# Editing a minibinder against a DUF2203 protein

The target was a DUF2203 domain-containing protein from Planctomycetota.

Target sequence: MPYNQAQVKADSNADHGKKFFSIEEANNSLGYVRRIVDDITIVYTKIVEMRRRLEELGESQFSLSPDSEYEKLMDRLGLLVDELHSMGAELKDFEKGLVDFPSRHKDREVLLCWKQGEDKVEHWHEVDTGYAGRQSIADLK

Starting binder: DEEERRRLRRYIALFMALMRSVLRALRRALRAAEAAGASPRVIRAYRELIEEAEKEFVMEYIEFVARFRRRRRRRRQ

Predicted starting complex, target first:
């Protein structure tokens, strides 16, 4: 009998590692989230521009220590994404600045959805539909 | 450890070479479609594919490096 209770507790612990946001919590975090996402989109733009320039110059230019600058940008982007993920939000698009906040509604998981430039978290979508399936929070049952 | 750093650097170099090769091939295909007079819809589809491929490569790189970074932190603690 004790061993069955221990197994149930272990399964519960796996579920407790994921953070779920209320609409209020997601909106309260936007000051922080917005700053991180602004940096993400800027750094990503620099990465894409650098790659495009390197491709235009051809392969002979790859011997010019591009690893140091390009790798610094990639590392910076990785740290920014880690920062966002560590507070429980999920980056969905580097260019558009799309962020999902895991949430629950009537015992099922949904994703609260925010896009850079929007004033508030006012949309949601099902776990498997993505941005294309986003709906107003007013429609959340 | 020095051997783990060498393996990471080698993996990154191979990943970067693959990424460059794939993106270059896609851009050549876009330029060929443009030269052949492909419709605006086809040109947009190529551009969207290239943009999505770039995002996927960048995300894969970040996730790989992040996992390696987490393993090193755990061993130091």
């Amino acid at each position: 009998m004790p061993y069955n209770q221990a197994q149930v507790k272990a399964d519960s612990n796996a579920d407790h590692g994921k953070k779920f946001f209320s609409i209020e919590e997601a909106n309260n975090s936007l000051g922080y989230v917005r700053r991180i996402v602004d940096d993400i989109t800027i750094v990503y733009t620099k990465i894409v521009e650098m790659r495009r320039r390197l491709e235009e110059l051809g392969e002979s230019q790859f011997s010019l220590s591009p690893d140091s600058e390009y790798e610094k940008l990639m590392d910076r982007l990785g740290l920014l994404v880690d920062e966002l993920h560590s507070m429980g939000a999920e980056l969905k698009d580097f260019e558009k600045g799309l962020v999902d906040f895991p949430s629950r509604h009537k015992d099922r998981e949904v994703l609260l959805c925010w896009k850079q430039g929007e004033d508030k978290v006012e949309h949601w979508h099902e776990v498997d539909t993505g941005y294309a399936g986003r709906q107003s929070i007013a429609d959340l049952k | 450890d020095e051997e783990e750093r060498r393996r990471l650097r080698r993996y990154i170099a191979l990943f970067m070479a693959l990424m460059r090769s794939v993106l270059r091939a896609l851009r050549r295909a876009l330029r060929a479609a443009e030269a052949a007079g492909a419709s605006p819809r086809v040109i947009r589809a190529y551009r969207e594919l290239i943009e999505e491929a770039e995002k996927e490569f960048v995300m894969e790189y970040i996730e790989f490096v992040a996992r390696f970074r987490r393993r090193r932190r755990r061993r130091r603690q």

All structures and outcomes described here were predicted by a model, and none was measured in an experiment.

## Candidate 1: R20D + Y61L

R20D + Y61L made the design far less likely to bind, by the model. In the starting binder, Arg20 on helix 1 lay against target Phe62, and Tyr61 on helix 2 against target Met74. The candidate could not be placed reliably, so its contacts were unknown. Reversing a charge beside an acidic stretch of the target may have hurt, as may losing the aromatic ring. The starting design remained the parent, meaning the best design so far and the basis for the next edits.

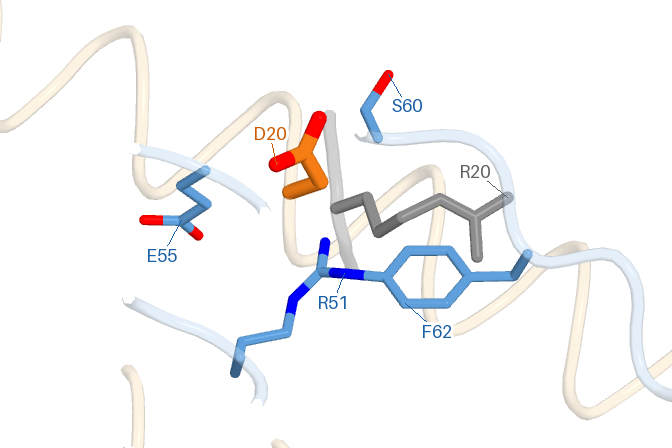
Binder edit R20D, with the old side chain in gray, the new one in orange, and target Arg51, Glu55, Ser60 and Phe62 in blue. Here and below, any dashes link polar atoms that lie close in one sampled model; the text follows the consensus of the predictions, so the two can differ.

## Candidate 2: L23N + M59F + I62N

L23N + M59F + I62N was predicted to be severely damaging and was dropped. The parent's Leu23 rested on target Arg51, its Met59 on target Phe94, and its Ile62 on target Leu77, Gly78 and Phe94. No dependable pose emerged for the candidate. Asparagine is costly to bury without hydrogen-bond partners, so it probably suited the nonpolar patch under position 62 poorly, although any of the three edits could have contributed.

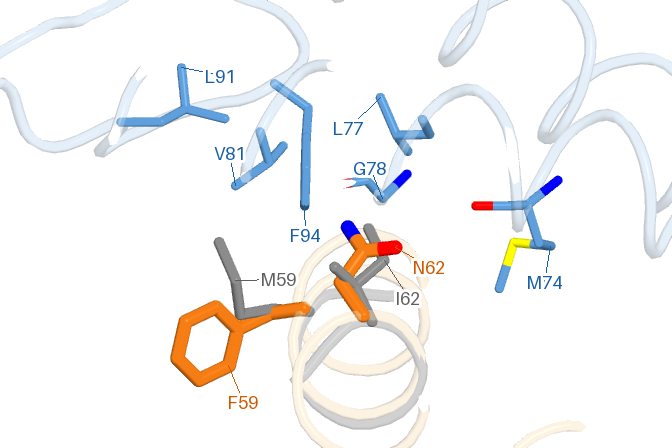
Binder edits I62N and M59F laid onto the parent's pose, with target Leu77, Gly78, Leu91 and Phe94.

## Candidate 3: R24F + K55Q

With R24F + K55Q, the design was superior by the score. On helix 1, binder Arg24 had formed a salt bridge with target Glu59, whereas the new phenylalanine only grazed target Glu55. On helix 2, binder Lys55 had paired with target Asp93 and Glu95. In a shifted pose, the glutamine replacing it packed against target Tyr44, Asp93 and Phe94, hydrogen bonding to Asp93 and the Phe94 backbone. An amide both donates and accepts hydrogen bonds, which may suit this end of a target strand, but neither edit was tested alone. This candidate became the parent.

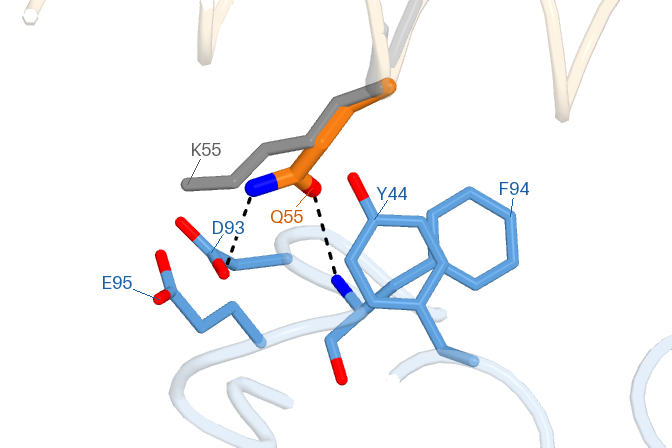
Binder edit K55Q beside target Tyr44, Asp93, Phe94 and Glu95.

## Candidate 4: V58L

V58L was inferior by the score and was not kept. Binder Val58, on helix 2, sat among target Tyr44, Met74 and Phe94. Leucine retained these neighbours and reached target Leu77, but the pose moved: binder Met59 gained target His85, while binder Glu54 lost target Val48. The longer side chain may have pushed the helix out of a snug fit.

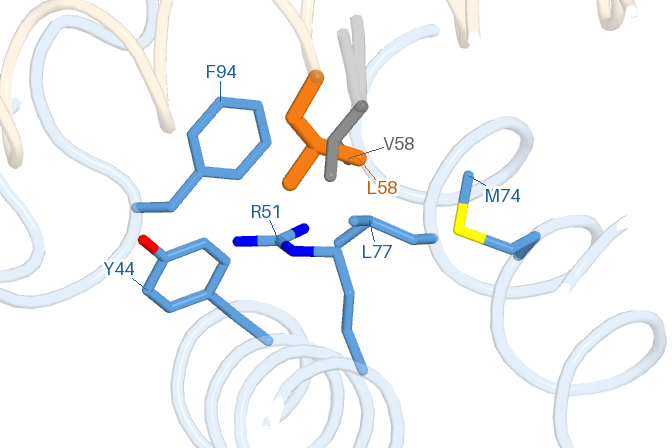
Binder edit V58L among target Tyr44, Met74, Leu77 and Phe94.

## Candidate 5: V58T

V58T was predicted to be tolerated, with no clear gain. Threonine stayed against target Tyr44 and Phe94, gave up target Met74 and hydrogen bonded to target Arg51. A backbone hydrogen bond also appeared between binder Gln55 and target Tyr44. Threonine has nearly the shape of valine, which probably let it fill the same space. The parent kept Val58.

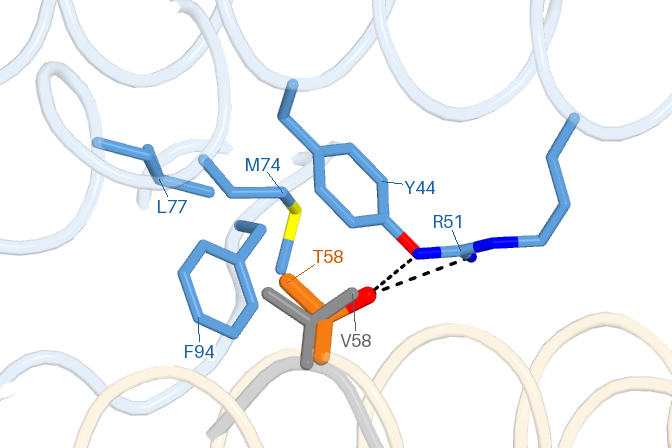
Binder edit V58T with target Tyr44, Arg51, Met74 and Phe94.

## Candidate 6: F24N + E54L + V58I

By the model, F24N + E54L + V58I was about as likely to bind as the parent, which stayed in place. Binder Asn24 lost the marginal contact with target Glu55. Binder Glu54, on helix 2, had touched target Val48 and formed a salt bridge with target Arg51; leucine kept only packing against that arginine. Binder Ile58 preserved valine's contacts. Isoleucine, valine and threonine all branch at the beta carbon, unlike leucine, suggesting that shape mattered here.

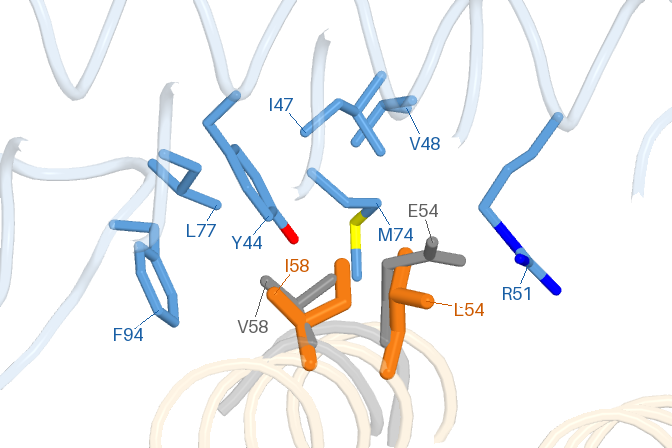
Binder edits V58I and E54L near target Tyr44, Val48, Arg51, Met74 and Phe94.

## Candidate 7: R9K + L23Y

The helix 1 pair R9K + L23Y was predicted to be damaging and was discarded. Binder Arg9 had leaned on target Pro66, while lysine found no lasting partner. Binder Leu23 had skimmed target Arg51 and Glu55, and tyrosine settled against the arginine. The pose shifted, bringing binder Phe24 onto target Glu55 and binder Ile62 onto target Val81. The lost loop contact or the bulkier ring might have outweighed these additions.

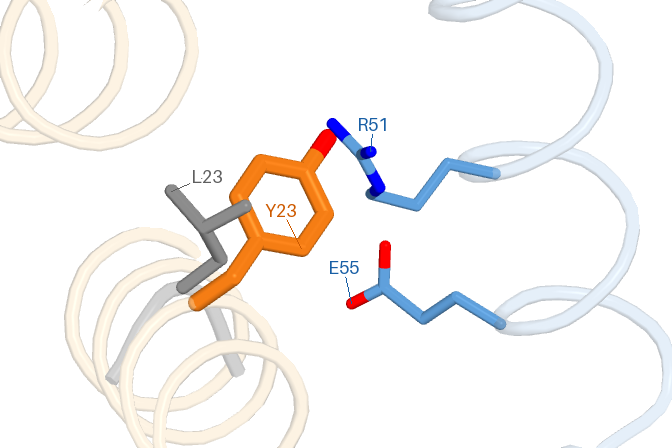
Binder edit L23Y facing target Arg51 and Glu55.

## Candidate 8: F24A

F24A came out level with the parent by the score and was not adopted. Binder Phe24 had only brushed target Glu55, and alanine made no persistent contact. The ring therefore seemed dispensable, suggesting that candidate 3 had benefited from gaining Gln55, losing Arg24, or both.

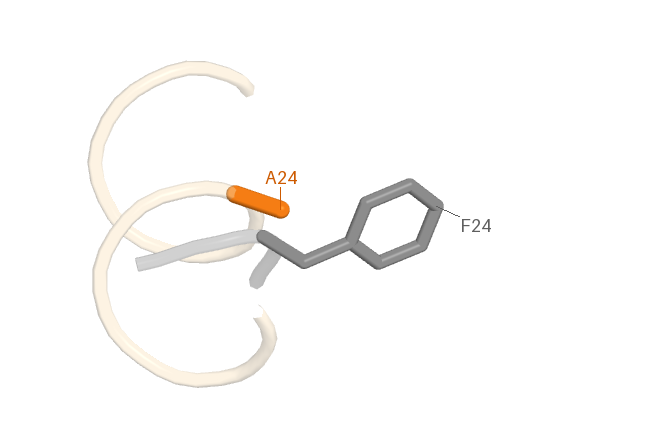
Binder edit F24A, with no target residue near enough to be drawn.

## Candidate 9: Q55Y + Y61R

Q55Y + Y61R was far inferior by the score, so the parent stood. The edits removed the binder amide that bonded to target Asp93 and the Phe94 backbone, and replaced the ring lying on target Met74 with a charged side chain. Either change could plausibly have unseated helix 2, but the predicted pose was too uncertain to show what happened.

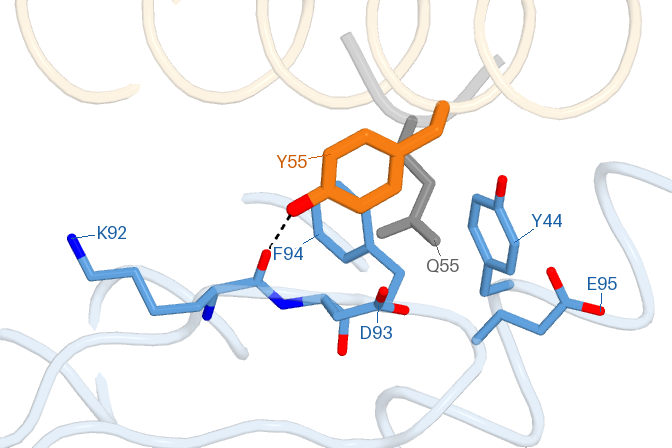
Binder edit Q55Y with target Tyr44, Asp93, Phe94 and Glu95.

## Candidate 10: A13R + M16L + R27S

By the model, A13R + M16L + R27S made the design more likely to bind. All three edits lay on helix 1. Binder Ala13 had lacked a stable partner, whereas arginine reached target Leu64. Binder Leu16 kept methionine's contact with target Tyr70 and added target Glu71. Binder Ser27 replaced a salt bridge to target Glu55 with a hydrogen bond.

As the pose adjusted, binder Phe24 gained packing on target Glu55 and binder Ile62 on target Val81. Binder Arg69 switched its salt bridge from target Asp75 to Asp82, and binder Met19 and Glu54 stopped packing against target Arg51. Arginine's longer reach may have helped, but the gain belonged to the whole set, which was carried into the new parent.

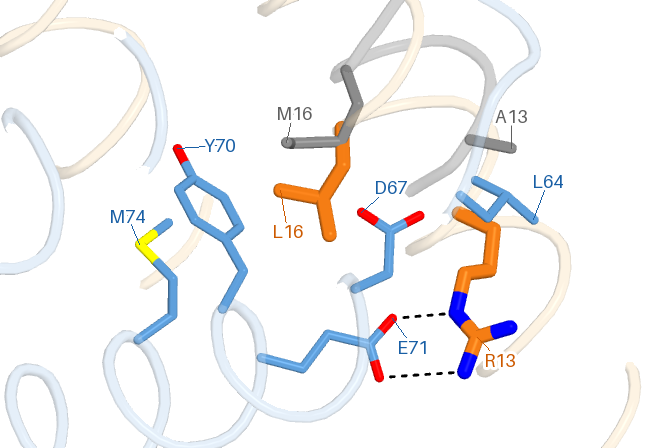
Binder edits M16L and A13R near target Leu64, Asp67, Tyr70 and Glu71.

## Candidate 11: R20L

R20L was predicted to be advantageous. In the parent, binder Arg20 formed a salt bridge with target Asp67. Leucine instead nestled against target Arg51, Phe62 and Tyr70. Nearby, binder Arg13 gained target Pro66 and binder Leu16 lost target Tyr70. Since this edit came alone, it earned the credit. Two aromatic rings and an arginine's hydrocarbon stem offer a largely nonpolar surface, and covering it was probably worth more than an ion pair competing with water. This candidate became the parent.

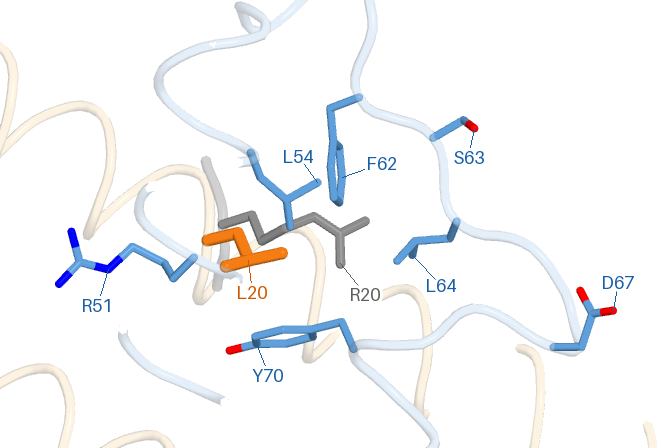
Binder edit R20L among target Arg51, Phe62, Asp67 and Tyr70.

## Candidate 12: A17N + F24A

A17N + F24A was neither superior nor inferior by the score, and the parent was retained. Binder position 17, on helix 1, scarcely reached target Leu64 before or after. Binder Phe24 by now lay against target Arg51, Leu54 and Glu55; alanine kept only the glutamate, adding a backbone hydrogen bond to it. Binder Leu20 also gained target Leu64. Even with more neighbours, the ring appeared to contribute little.

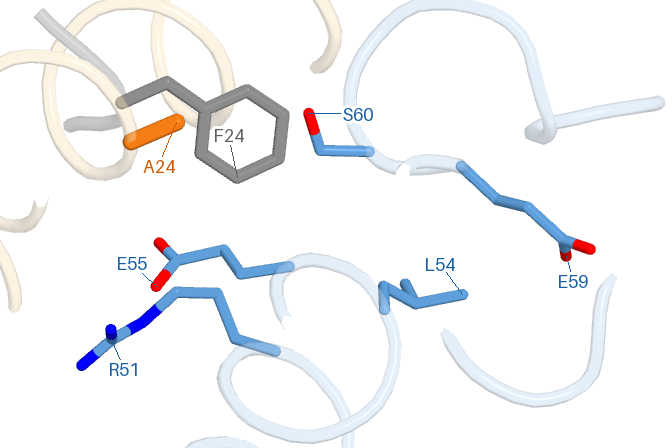
Binder edit F24A beside target Arg51, Leu54 and Glu55.

## Candidate 13: V58T

On the updated parent, V58T was again predicted to be tolerated without benefit. This time threonine matched valine's contacts with target Tyr44, Met74 and Phe94, with no hydrogen bond to target Arg51. That supported shape as the reason it fitted. Valine stayed.

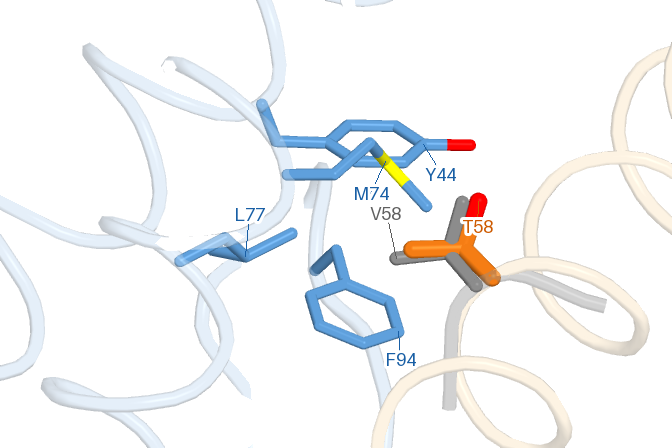
Binder edit V58T among target Tyr44, Met74, Leu77 and Phe94.

## Candidate 14: E51R + E63Q + A66S

The helix 2 edits E51R + E63Q + A66S left the design about equally likely to bind, by the model. Binder Glu51 had sat near the like charge of target Glu95, and arginine turned this into a salt bridge. From previously unengaged positions, binder Gln63 grazed target His85 and binder Ser66 hydrogen bonded to target Asp82. These polar contacts may only have repaid the cost of displacing water. None of the edits was kept.

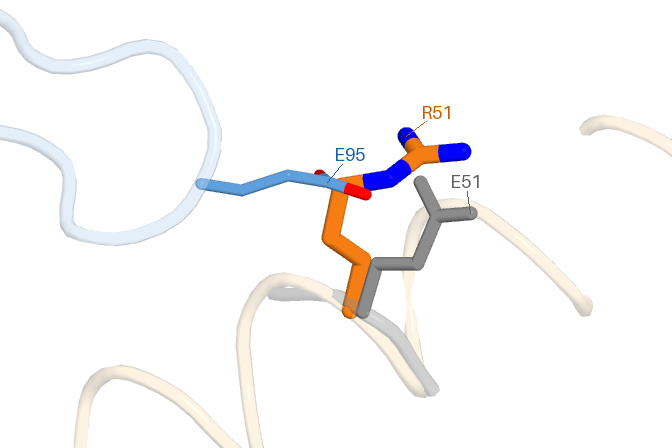
Binder edit E51R opposite target Glu95.

## Candidate 15: A17N

A17N alone roughly tied with the parent by the score and was set aside. Where alanine had hardly met target Leu64, asparagine packed against it and hydrogen bonded to its backbone. Binder Leu20 reached the same residue. The added contacts did not explain the lack of improvement.

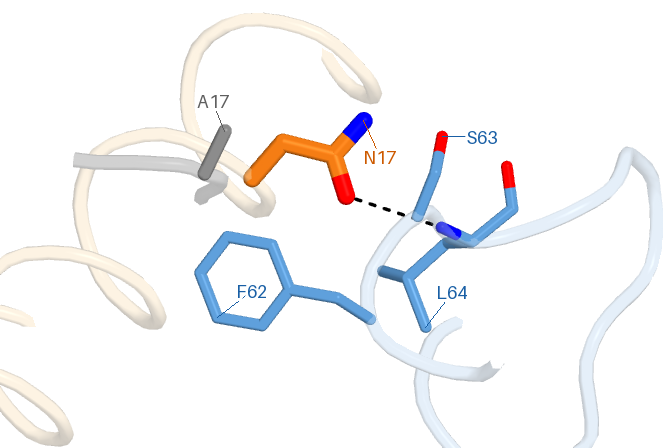
Binder edit A17N alongside target Phe62, Ser63 and Leu64.

## Candidate 16: A17N + V58T + E60R

A17N + V58T + E60R was predicted to be strongly damaging and was rejected. The binder took a different pose. Its Asn17 left target Leu64 for Gln61, Phe62 and Met74, with a hydrogen bond to target Tyr70 and a backbone hydrogen bond to target Arg51. Its Thr58 held target Phe94 but lost Tyr44 and Met74.

A17N and V58T had each been neutral on this parent, which pointed to E60R or to the combination. Binder position 60, on helix 2, had no consistent target partner in either design, so its contacts offered no explanation.

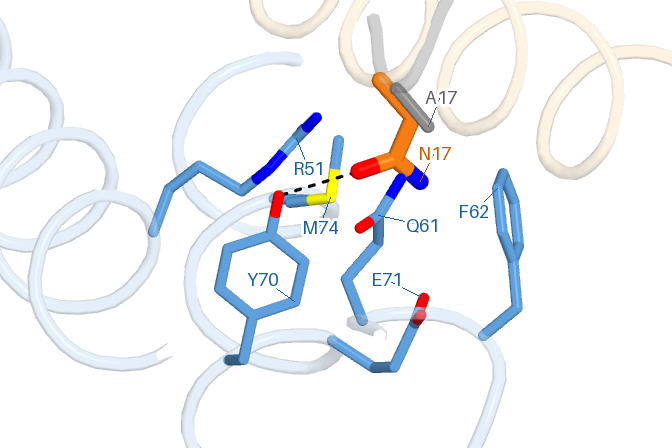
Binder edit A17N, with the parent laid onto the new pose, near target Arg51, Gln61, Phe62, Tyr70 and Met74.

## Candidate 17: F24A + A66S + R67D

F24A + A66S + R67D was predicted to be tolerated, but did not displace the parent. Binder Ala24 lost the ring's contacts with target Arg51 and Leu54, touching target Glu55 and Glu59. Binder Ser66 again bonded to target Asp82, while binder position 67 on helix 2 stayed unengaged despite its reversed charge. These positions seemed permissive, although small effects could have cancelled.

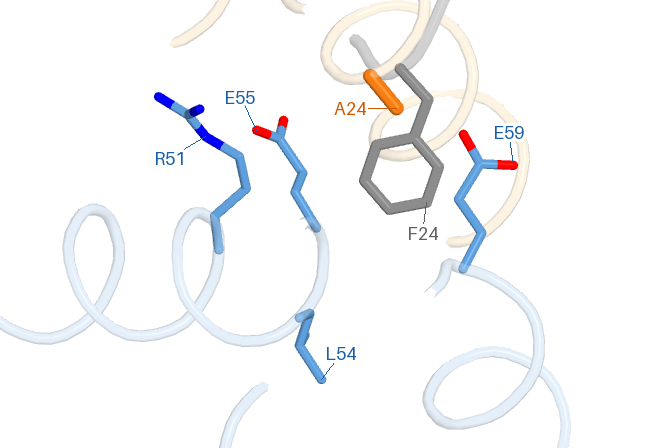
Binder edit F24A with target Arg51, Leu54, Glu55 and Glu59.

## Candidate 18: R5Y

By the model, R5Y made the design neither more nor less likely to bind, and it was not retained. Neither arginine nor tyrosine held a target contact from this early part of binder helix 1, which probably explained the indifference.

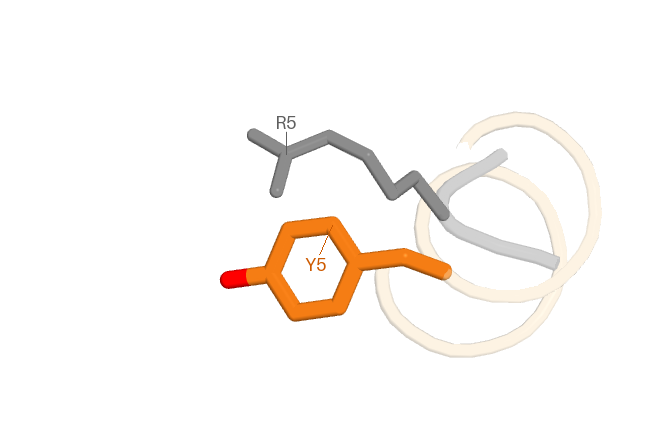
Binder edit R5Y, with no target residue within drawing range.

## The resulting design

The best design was candidate 11, carrying A13R + M16L + R20L + R24F + R27S + K55Q. By the model, it was far more likely to bind than the starting design, and its interface was predicted with confidence.

Final binder: DEEERRRLRRYIRLFLALMLSVLFALSRALRAAEAAGASPRVIRAYRELIEEAEQEFVMEYIEFVARFRRRRRRRRQ

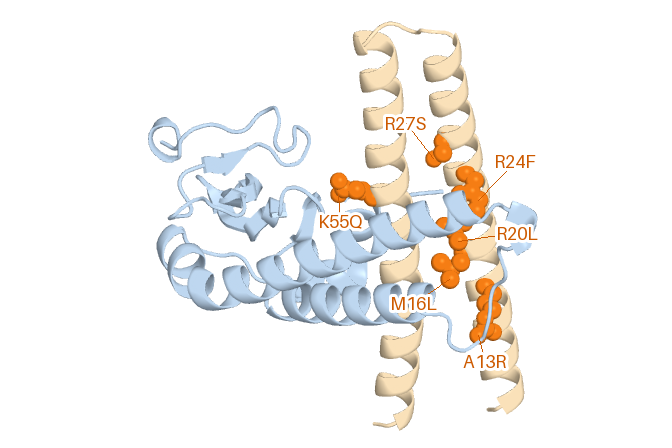
The whole final complex, with the target in pale blue, the binder in pale orange and side chains that differ from the start as orange spheres.

## What this target wants from a binder

On binder helix 2, the predictions favored a nonpolar core. Position 58 suited a beta-branched residue against target Tyr44, Met74 and Phe94, with valine sufficient and leucine inferior. Binder Met59 and Ile62 covered the patch formed by target Leu77, Val81, Leu91 and Phe94, while binder Tyr61 rested on target Met74 and bonded to target Asp75. Alongside them, binder Gln55 supplied an amide for target Asp93 and the Phe94 backbone. The evidence for positions 55, 59, 61 and 62 came from combined edits, so their individual roles remained inferences.

On binder helix 1, the clearest preference was leucine over arginine at position 20, facing target Arg51, Phe62 and Tyr70. Binder Arg13, Leu16 and Ser27 were favored as a group, with the arginine finally lying along target Leu64 and Pro66 and pairing with target Glu71. Binder positions 5 and 24 were permissive, and extra polar contacts from positions 17, 51 and 66 brought no evident gain.

The predictions disfavored combinations that put aspartate at binder position 20, asparagine at 23 and 62, or tyrosine at 23 or 55, along with those that removed Tyr61. They also argued for checking tolerated edits again whenever they are combined with others. Overall, they favored well-fitted nonpolar side chains bordered by a few hydrogen bonds, and added contacts alone did not ensure a better design.